Nanobody variants against a DUF3572 domain-containing protein

The target was a DUF3572 domain-containing protein from Aurantimonadaceae, or possibly one domain of it: MAPEAAESLSIEGLSFLAQNEEEFLRFLALSGLTVGELRQAAQSKAFLAGVLDYILGNEKTLLAFAAHAGVSPDSVGAARSALAPVFGTSD

The starting binder was a nanobody (VHH) of 121 residues: QVQLQESGGGLVQPGSSLRLSCAASGFTIDDHLMAWVRQAPGKGPEWVSSIIIILGLRWYATSVKGRFSISRDNPSKTLYLQMNSLRPEDSAVYYCARIDLPDGEARITYRGQGTQVTVSS

Predicted starting complex, target first:
């Protein structure tokens, strides 16, 4: 999957999570971000990868997002892989 | 010093519109989750609407969706609630609030004194 397509899907993922305030605040809490940090963080690929990680971490959320975005669940995993490896997991 | 001051309430007829204002001082509203909460006599508080300005995110309770609109005027640090098609059940004291996530839990950390909205025929 091209990096631009992966970034676009991640932004759509953020929009999907933001449809419900409770789910959005849960995502923020798990990410460790404050509201004040969001503008700067949202410009990073690490934040976008975190959006997809949140979605991939729950099967119901993943299936709902895939249906919302009109993509296969496998495409969401492919998008996560295209955004870059997460340091500290294999090093 | 963080302060919030609501204004713009009043007595109106059903179907009327009102715009509530919340003047904020001591902080930048863009950097925070801001909300309107209302409380009718003898009832618990009811969440109405929230905004995160820096992401352009707005949320509404189902009871007000399509009728109410939350917004801000950034230069004046003012939060607004536009209330259209008002109903008697919208009658309440309306509070502007800042919500923070201390230890991962959403809490109202500041609110104003409230402004009374009464919808009566």
């Amino acid at each position: 999957m091209a990096p631009e397509a992966a970034e676009s899907l991640s932004i759509e993922g953020l929009s999907f999570l933001a449809q419900n305030e409770e789910e959005f605040l849960r995502f923020l809490a798990l990410s460790g971000l404050t509201v004040g940090e969001l503008r700067q963080a949202a410009q990073s690929k690490a934040f976008l990868a975190g959006v997809l990680d949140y979605i991939l971490g729950n099967e119901k959320t993943l299936l709902a997002f895939a249906a919302h975005a009109g993509v296969s669940p496998d495409s969401v995993g492919a998008a996560r892989s295209a955004l870059a490896p997460v340091f500290g997991t294999s090093d | 010093q963080v302060q919030l001051q609501e204004s713009g309430g009043g007595l109106v007829q059903p179907g009327s519109s009102l715009r509530l204002s919340c003047a904020a001082s001591g902080f930048t509203i863009d950097d925070h989750l801001m909300a309107w909460v209302r409380q009718a006599p003898g009832k618990g508080p009811e969440w109405v609407s929230s905004i995160i300005i820096i992401l352009g995110l707005r949320w509404y309770a189902t009871s007000v969706k399509g009728r109410f609109s939350i917004s801000r005027d950034n230069p004046s640090k003012t939060l607004y609630l536009q209330m259209n098609s008002l109903r008697p059940e919208d009658s309440a004291v309306y509070y502007c609030a800042r919500i923070d996530l201390p230890d991962g839990e959403a809490r109202i950390t500041y609110r104003g004194q409230g402004t009374q909205v009464t919808v009566s025929s």

The site was a mostly helical, largely hydrophobic surface of the target that included A18, F24, L25, L28, V35 and L38, with the acidic E21 alongside. In the starting design, the binder's CDR2 made most of the contacts through I52, I54, L55, L57 and W59. Binder W47 and S50 met target E21, while binder L33 in CDR1 and L101 in CDR3 rested on target L25 and L28, respectively. Residues are numbered sequentially along each chain, without an antibody numbering scheme.

All structures and effects described here came from computation, and none was measured by experiment. Each trial made one edit to the template, meaning the best design up to that point, and was judged against it.

Trial 1 was W59Y, in CDR2. This form of the binder was predicted to grip the target far less tightly. The tryptophan had hydrogen-bonded to the backbone of target A18 while lying against target N20, E21 and F24. With tyrosine, the binder could not be placed reliably on the target, so there were no new contacts to compare. Tyrosine is also aromatic and can donate a hydrogen bond, but its smaller ring may have covered this patch poorly. The starting design remained the template.

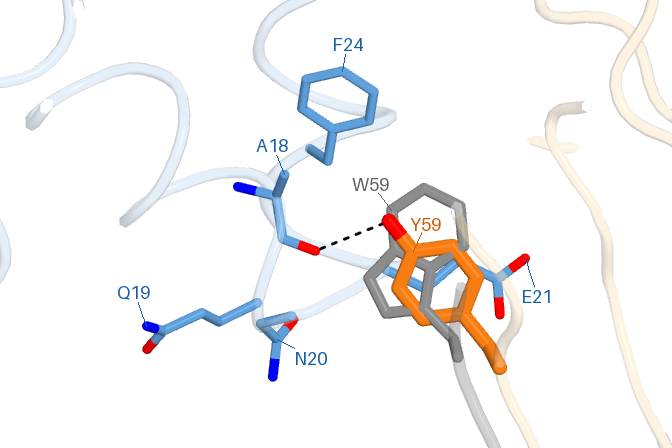
W59Y beside target A18, N20, E21 and F24, with the old side chain in gray, the new one in orange and the target's residues in blue. The close-ups each come from a single predicted structure, whose polar contacts are dashed; only those that persist from model to model count as bonds in the text.

Trial 2 was L33R, in CDR1. With this edit present, the binder's hold on the target was expected to loosen greatly. Binder L33 had made a nonpolar contact with target L25, and the arginine variant had no dependable binding arrangement. A long, charged side chain was probably a poor partner for the target's leucine, even with the acidic E21 nearby. The edit was dropped.

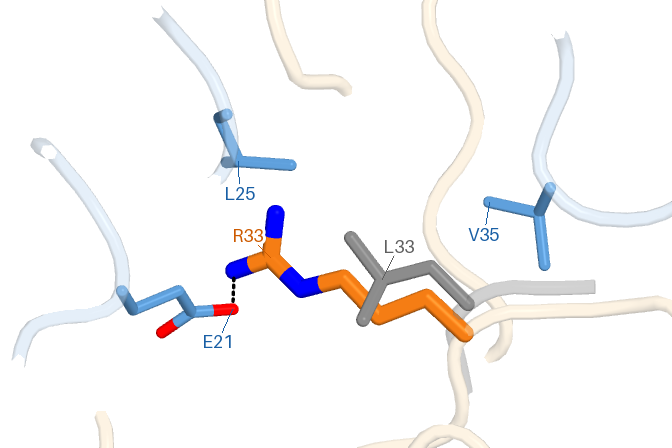
The binder's L33R edit, shown with target E21, L25 and V35.

Trial 3 was I99K, in CDR3, and the model indicated improved binding to the target. The isoleucine had made no consistent contact, whereas the lysine formed a salt bridge with target E21. Elsewhere, binder S50 settled against E21 and binder A106 came into contact with target L25. The likely explanation was that lysine had both the reach and the charge to engage the glutamate from a previously idle position. I99K was carried forward into the template.

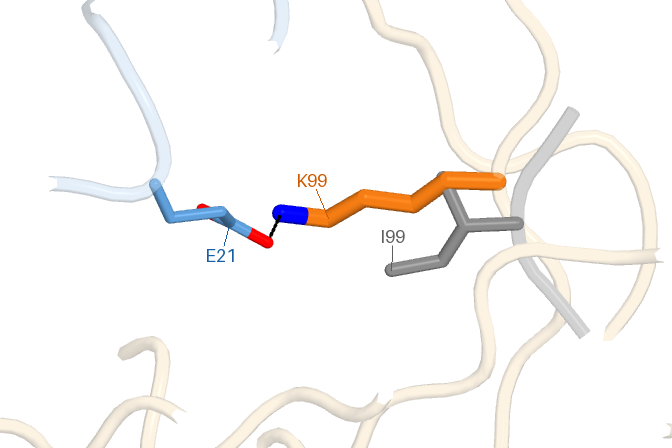
The binder's I99K edit, shown with target E21.

Trial 4 was S50F, in CDR2. The S50F form was predicted to grip the target much less tightly than the new template. The serine had sat close against target E21 and hydrogen-bonded to it. Phenylalanine removed the hydroxyl and added a large nonpolar ring, and no convincing complex emerged. Crowding of the glutamate and loss of its polar partner were both plausible causes. The template kept S50.

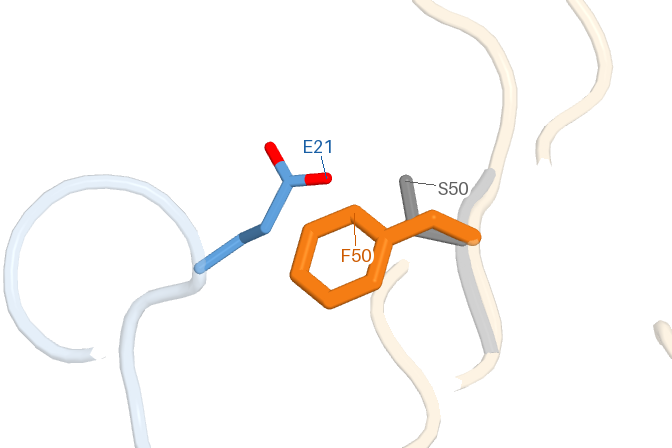
S50F near target E21, with the variant laid onto the earlier design's pose.

Trial 5 was W59R. With arginine here, the binder's hold was expected to loosen sharply. The variant had no trustworthy placement from which to tell what became of the tryptophan's contacts with target A18, N20, E21 and F24. Arginine can donate hydrogen bonds and pair with glutamate, but its flexible chain presumably could not replace the broad, rigid face of the indole ring. The edit was not kept.

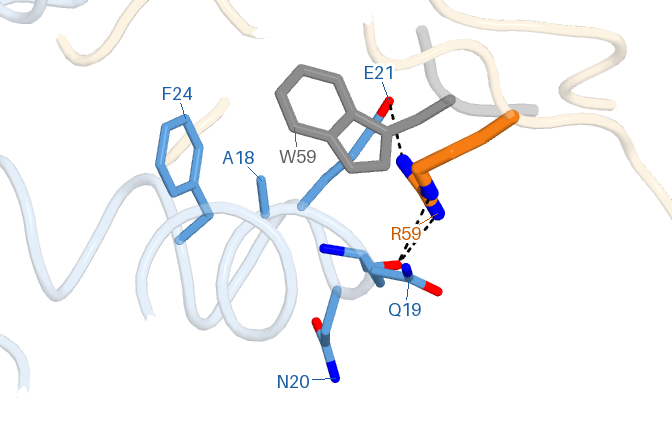
The binder's W59R edit, shown with target A18, N20, E21 and F24.

Trial 6 was W59Y again, this time on the template carrying I99K. The model indicated impaired binding. The tyrosine kept the hydrogen bond to the backbone of target A18 and still lay against N20 and E21, but it no longer reached F24. Packing was also lost between binder S50 and target E21, binder I52 and target V35, and binder L57 and target F24. The smaller ring therefore seemed to unsettle its neighbours too. The penalty was milder than in trial 1, perhaps because the K99 salt bridge helped hold the binder in place, but W59 stayed.

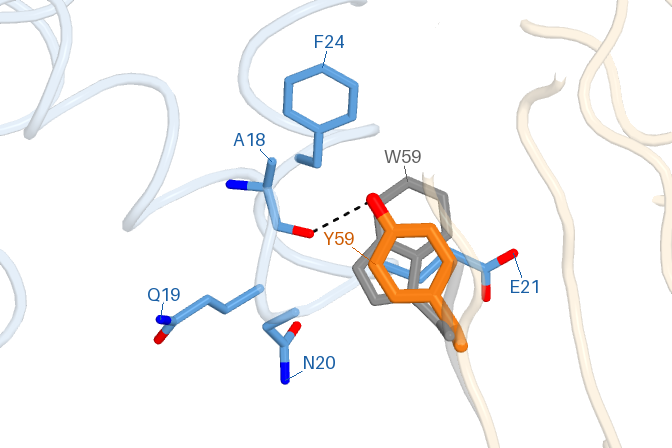
The binder's W59Y edit in trial 6, shown with target A18, N20, E21 and F24.

Trial 7 was S50G. This form of the binder was predicted to grip the target far less tightly. Glycine only grazed target E21, giving up both the serine's hydrogen bond and its close packing. Binder W47, in the framework, gained a hydrogen bond to E21, but that evidently did not make up the difference. Since glycine could not have crowded anything, the result suggested that the serine side chain made a contribution of its own. The template was unchanged.

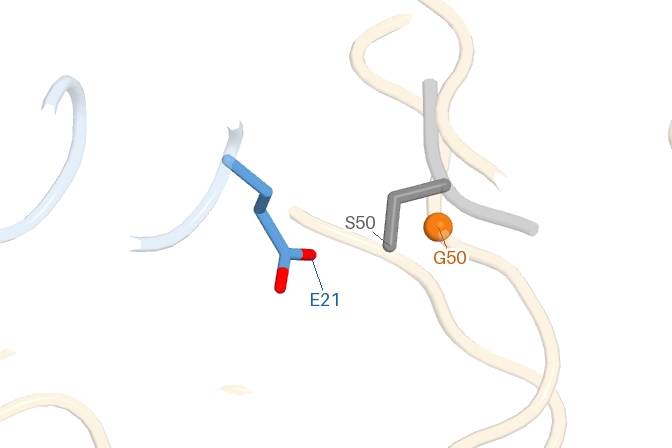
The binder's S50G edit, shown with target E21.

Trial 8 was D31N, in CDR1. With this edit present, the binder's hold was expected to stay about the same. Aspartate and asparagine made the same hydrogen bond from their backbone to the backbone of target G36. That contact did not involve the side chain, which probably explained why removing the negative charge mattered so little. With no clear gain, the template kept D31.

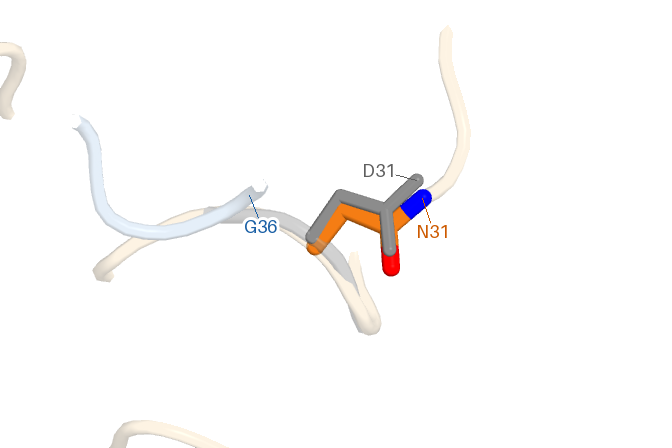
The binder's D31N edit, shown with target G36.

Trial 9 was W59F, and the model indicated severely impaired binding. Phenylalanine lay against target A18, N20, E21 and F24, but it had no donor for the hydrogen bond to the A18 backbone. Binder I52 also lost contact with target V35. On this same template, tyrosine had kept the hydrogen bond, lost F24 and suffered less. The comparison suggested that the bond mattered greatly, and that tryptophan suited the position by supplying it together with a wide aromatic surface. The edit was dropped.

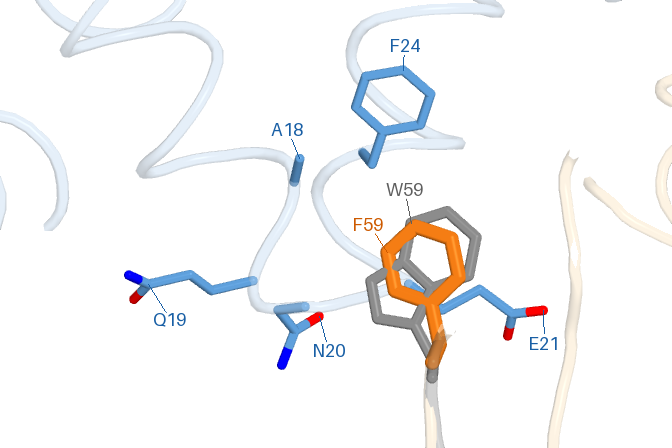
The binder's W59F edit, shown with target A18, N20, E21 and F24.

Trial 10 was I54M, in CDR2. The I54M form was predicted to grip the target about as tightly as the template. In the template, the isoleucine touched target V35 and R39, while the methionine retained only R39. Losing the V35 contact had no clear cost, so this position appeared to allow some freedom in the shape of its hydrophobic side chain. I54 was retained.

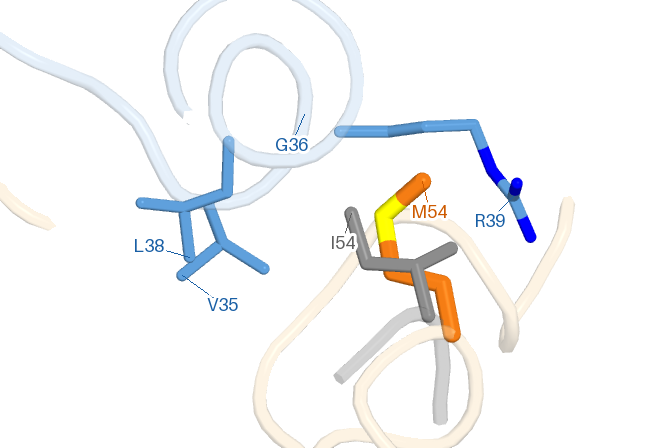
The binder's I54M edit, shown with target V35, G36, L38 and R39.

Trial 11 was S50R. With this edit in place, the binder's hold was expected to loosen drastically. The serine had fitted closely against target E21, but the arginine variant could not be positioned with any confidence. Although its charge complemented the glutamate, arginine was probably much too long for a position from which serine already reached that residue. It would also have added a positive charge near the one on binder K99. The edit was not kept.

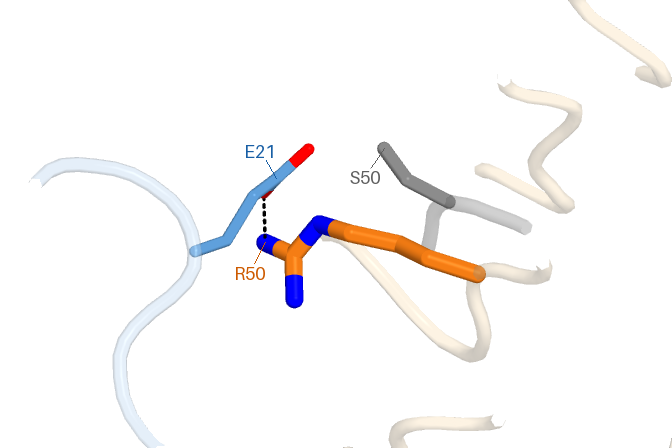
The binder's S50R edit, shown with target E21.

Trial 12 was L33Y, for which the model indicated greatly impaired binding. The tyrosine preserved the leucine's contact with target L25 and added both packing and a hydrogen bond with target E21. However, binder S50 no longer packed against E21, and binder A106 came away from L25. The bulky ring may have made its new contacts by displacing better ones, a reason to inspect the neighbours of any edited residue. The template was unchanged.

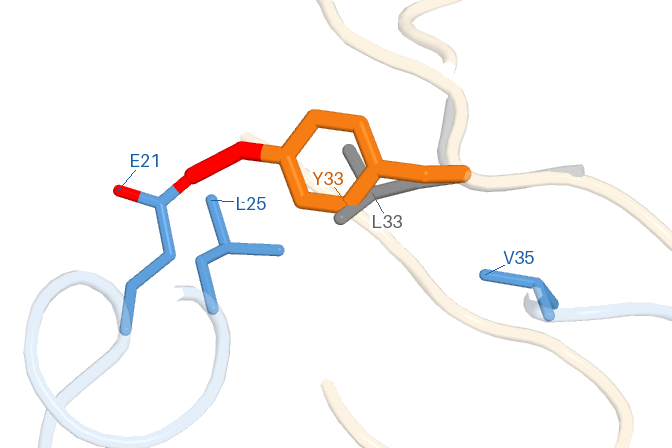
The binder's L33Y edit, shown with target E21, L25 and V35.

Trial 13 was S50K. This form was predicted to grip the target far less tightly. No reliable complex was obtained, so nothing could be seen to replace the serine's hydrogen bond to target E21. Lysine had paired well with that glutamate from binder position 99, which suggested that a complementary charge helped only where there was room and a suitable distance for it. Serine remained at position 50.

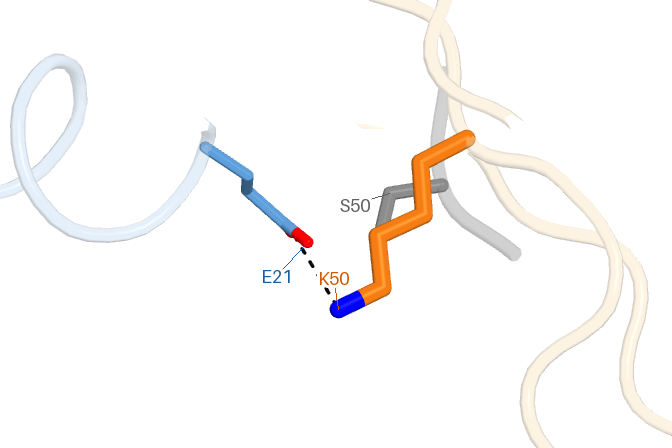
The binder's S50K edit, shown with target E21.

Trial 14 was A106K, in CDR3. With lysine here, the binder's hold was expected to loosen. The alanine had rested on target L25, and the lysine exchanged that contact for a salt bridge with target E21. Because binder K99 already paired with the glutamate, another positive charge may have added too little to repay the lost nonpolar contact. The edit was dropped.

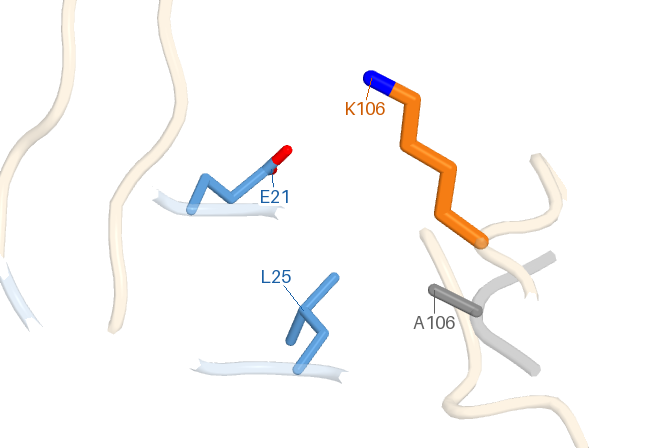
The binder's A106K edit, shown with target E21 and L25.

Trial 15 was L33Q, and the model indicated impaired binding. Glutamine still touched target L25 and added a hydrogen bond to target E21, while binder S50 lost its packing against E21. This echoed the tyrosine variant, with a smaller penalty. In both cases, a polar group reaching the glutamate from position 33 appeared to disturb the existing fit around it. The edit was not carried forward.

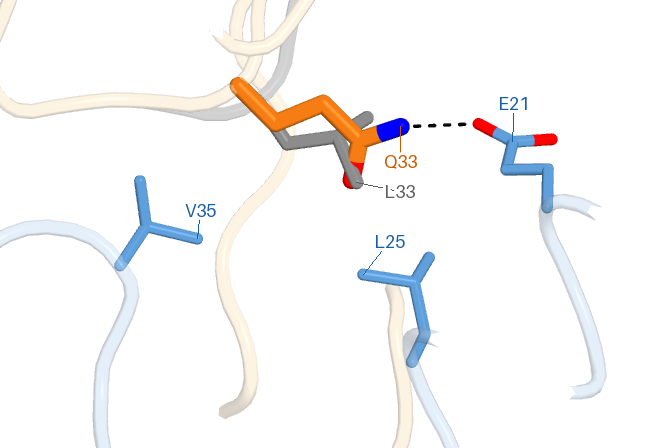
The binder's L33Q edit, shown with target E21, L25 and V35.

Trial 16 was L33V. The L33V form of the binder was predicted to grip the target more tightly. Valine lay against target L25 just as leucine had, and no contact was gained elsewhere, so the contacts alone did not explain the improvement. One reading, consistent with the arginine, tyrosine and glutamine results, was that a compact nonpolar side chain met L25 while leaving room around target E21. L33V joined I99K in the template.

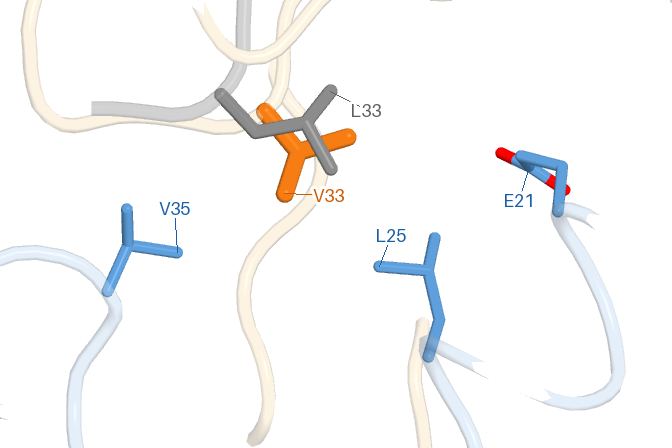
The binder's L33V edit, shown with target E21, L25 and V35.

Trial 17 was L101I, in CDR3. With this edit present, the binder's hold was expected to remain much as it was. Leucine and isoleucine both rested on target L28 and A29. The two side chains have the same size and differ in branching, to which this nonpolar patch seemed insensitive. The template kept L101.

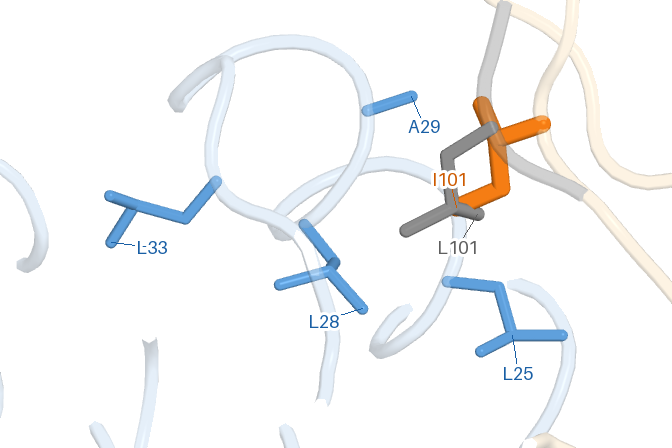
The binder's L101I edit, shown with target L25, L28 and A29.

Trial 18 was A106R, and the model indicated impaired binding. The arginine gave up the alanine's contact with target L25 and found no lasting partner of its own. Binder L101 also lost contact with target A29. As with lysine, a long, charged side chain seemed ill suited to a spot where a methyl group had met a leucine. A106 stayed.

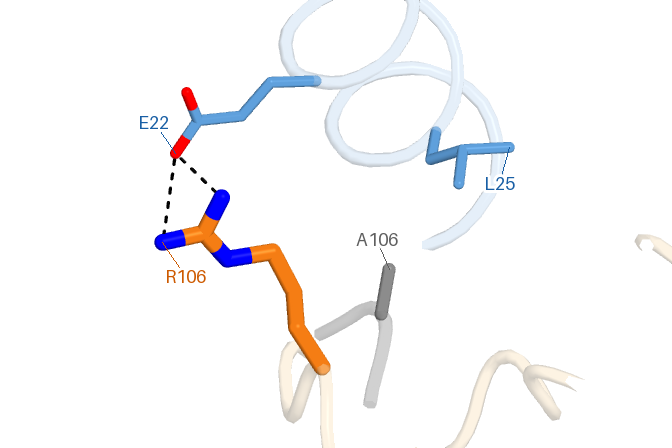
The binder's A106R edit, shown with target E22 and L25.

The best design overall was the template from trial 16, carrying L33V+I99K. It was predicted to bind far better than the starting design, although its modelled interface was only moderately confident.

Its sequence was: QVQLQESGGGLVQPGSSLRLSCAASGFTIDDHVMAWVRQAPGKGPEWVSSIIIILGLRWYATSVKGRFSISRDNPSKTLYLQMNSLRPEDSAVYYCARKDLPDGEARITYRGQGTQVTVSS

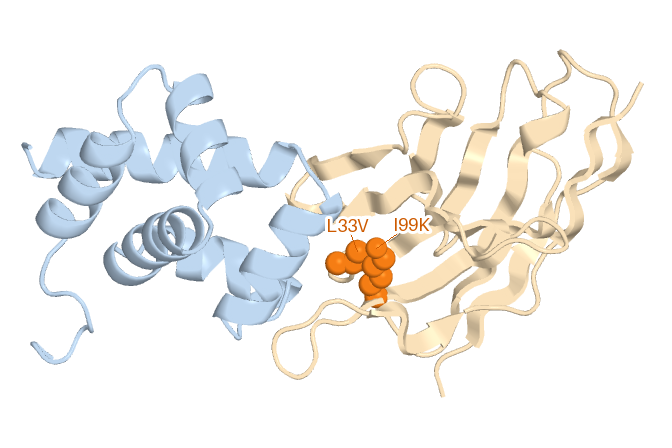
The whole final complex, with the target in pale blue, the binder in pale orange and the side chains changed by L33V+I99K as orange spheres.

Taken together, the predictions favored a binder that fitted closely around target E21 and covered the hydrophobic surface beside it. At E21, that meant a lysine at binder position 99 for the salt bridge and a serine at position 50 for a hydrogen bond at close range, with framework W47 alongside. Binder position 59 favored tryptophan, the only residue tried there that both bonded to the backbone of target A18 and covered F24. Opposite target L25, the preference was for small nonpolar side chains, valine at binder position 33 and alanine at 106.

The remaining hydrophobic cover came from binder I52, L55 and L57 around target F24, none of which was edited, and from binder I54 at target V35 and binder L101 at target L28 and A29. Conservative edits at binder positions 31, 54 and 101 made little predicted difference. The predictions argued against replacing W59, against enlarging or removing the side chain of S50, and against long polar or bulky residues at binder positions 33 and 106. Once K99 was in place, extra bonds to target E21 from those two positions came with lost packing and weaker predicted binding.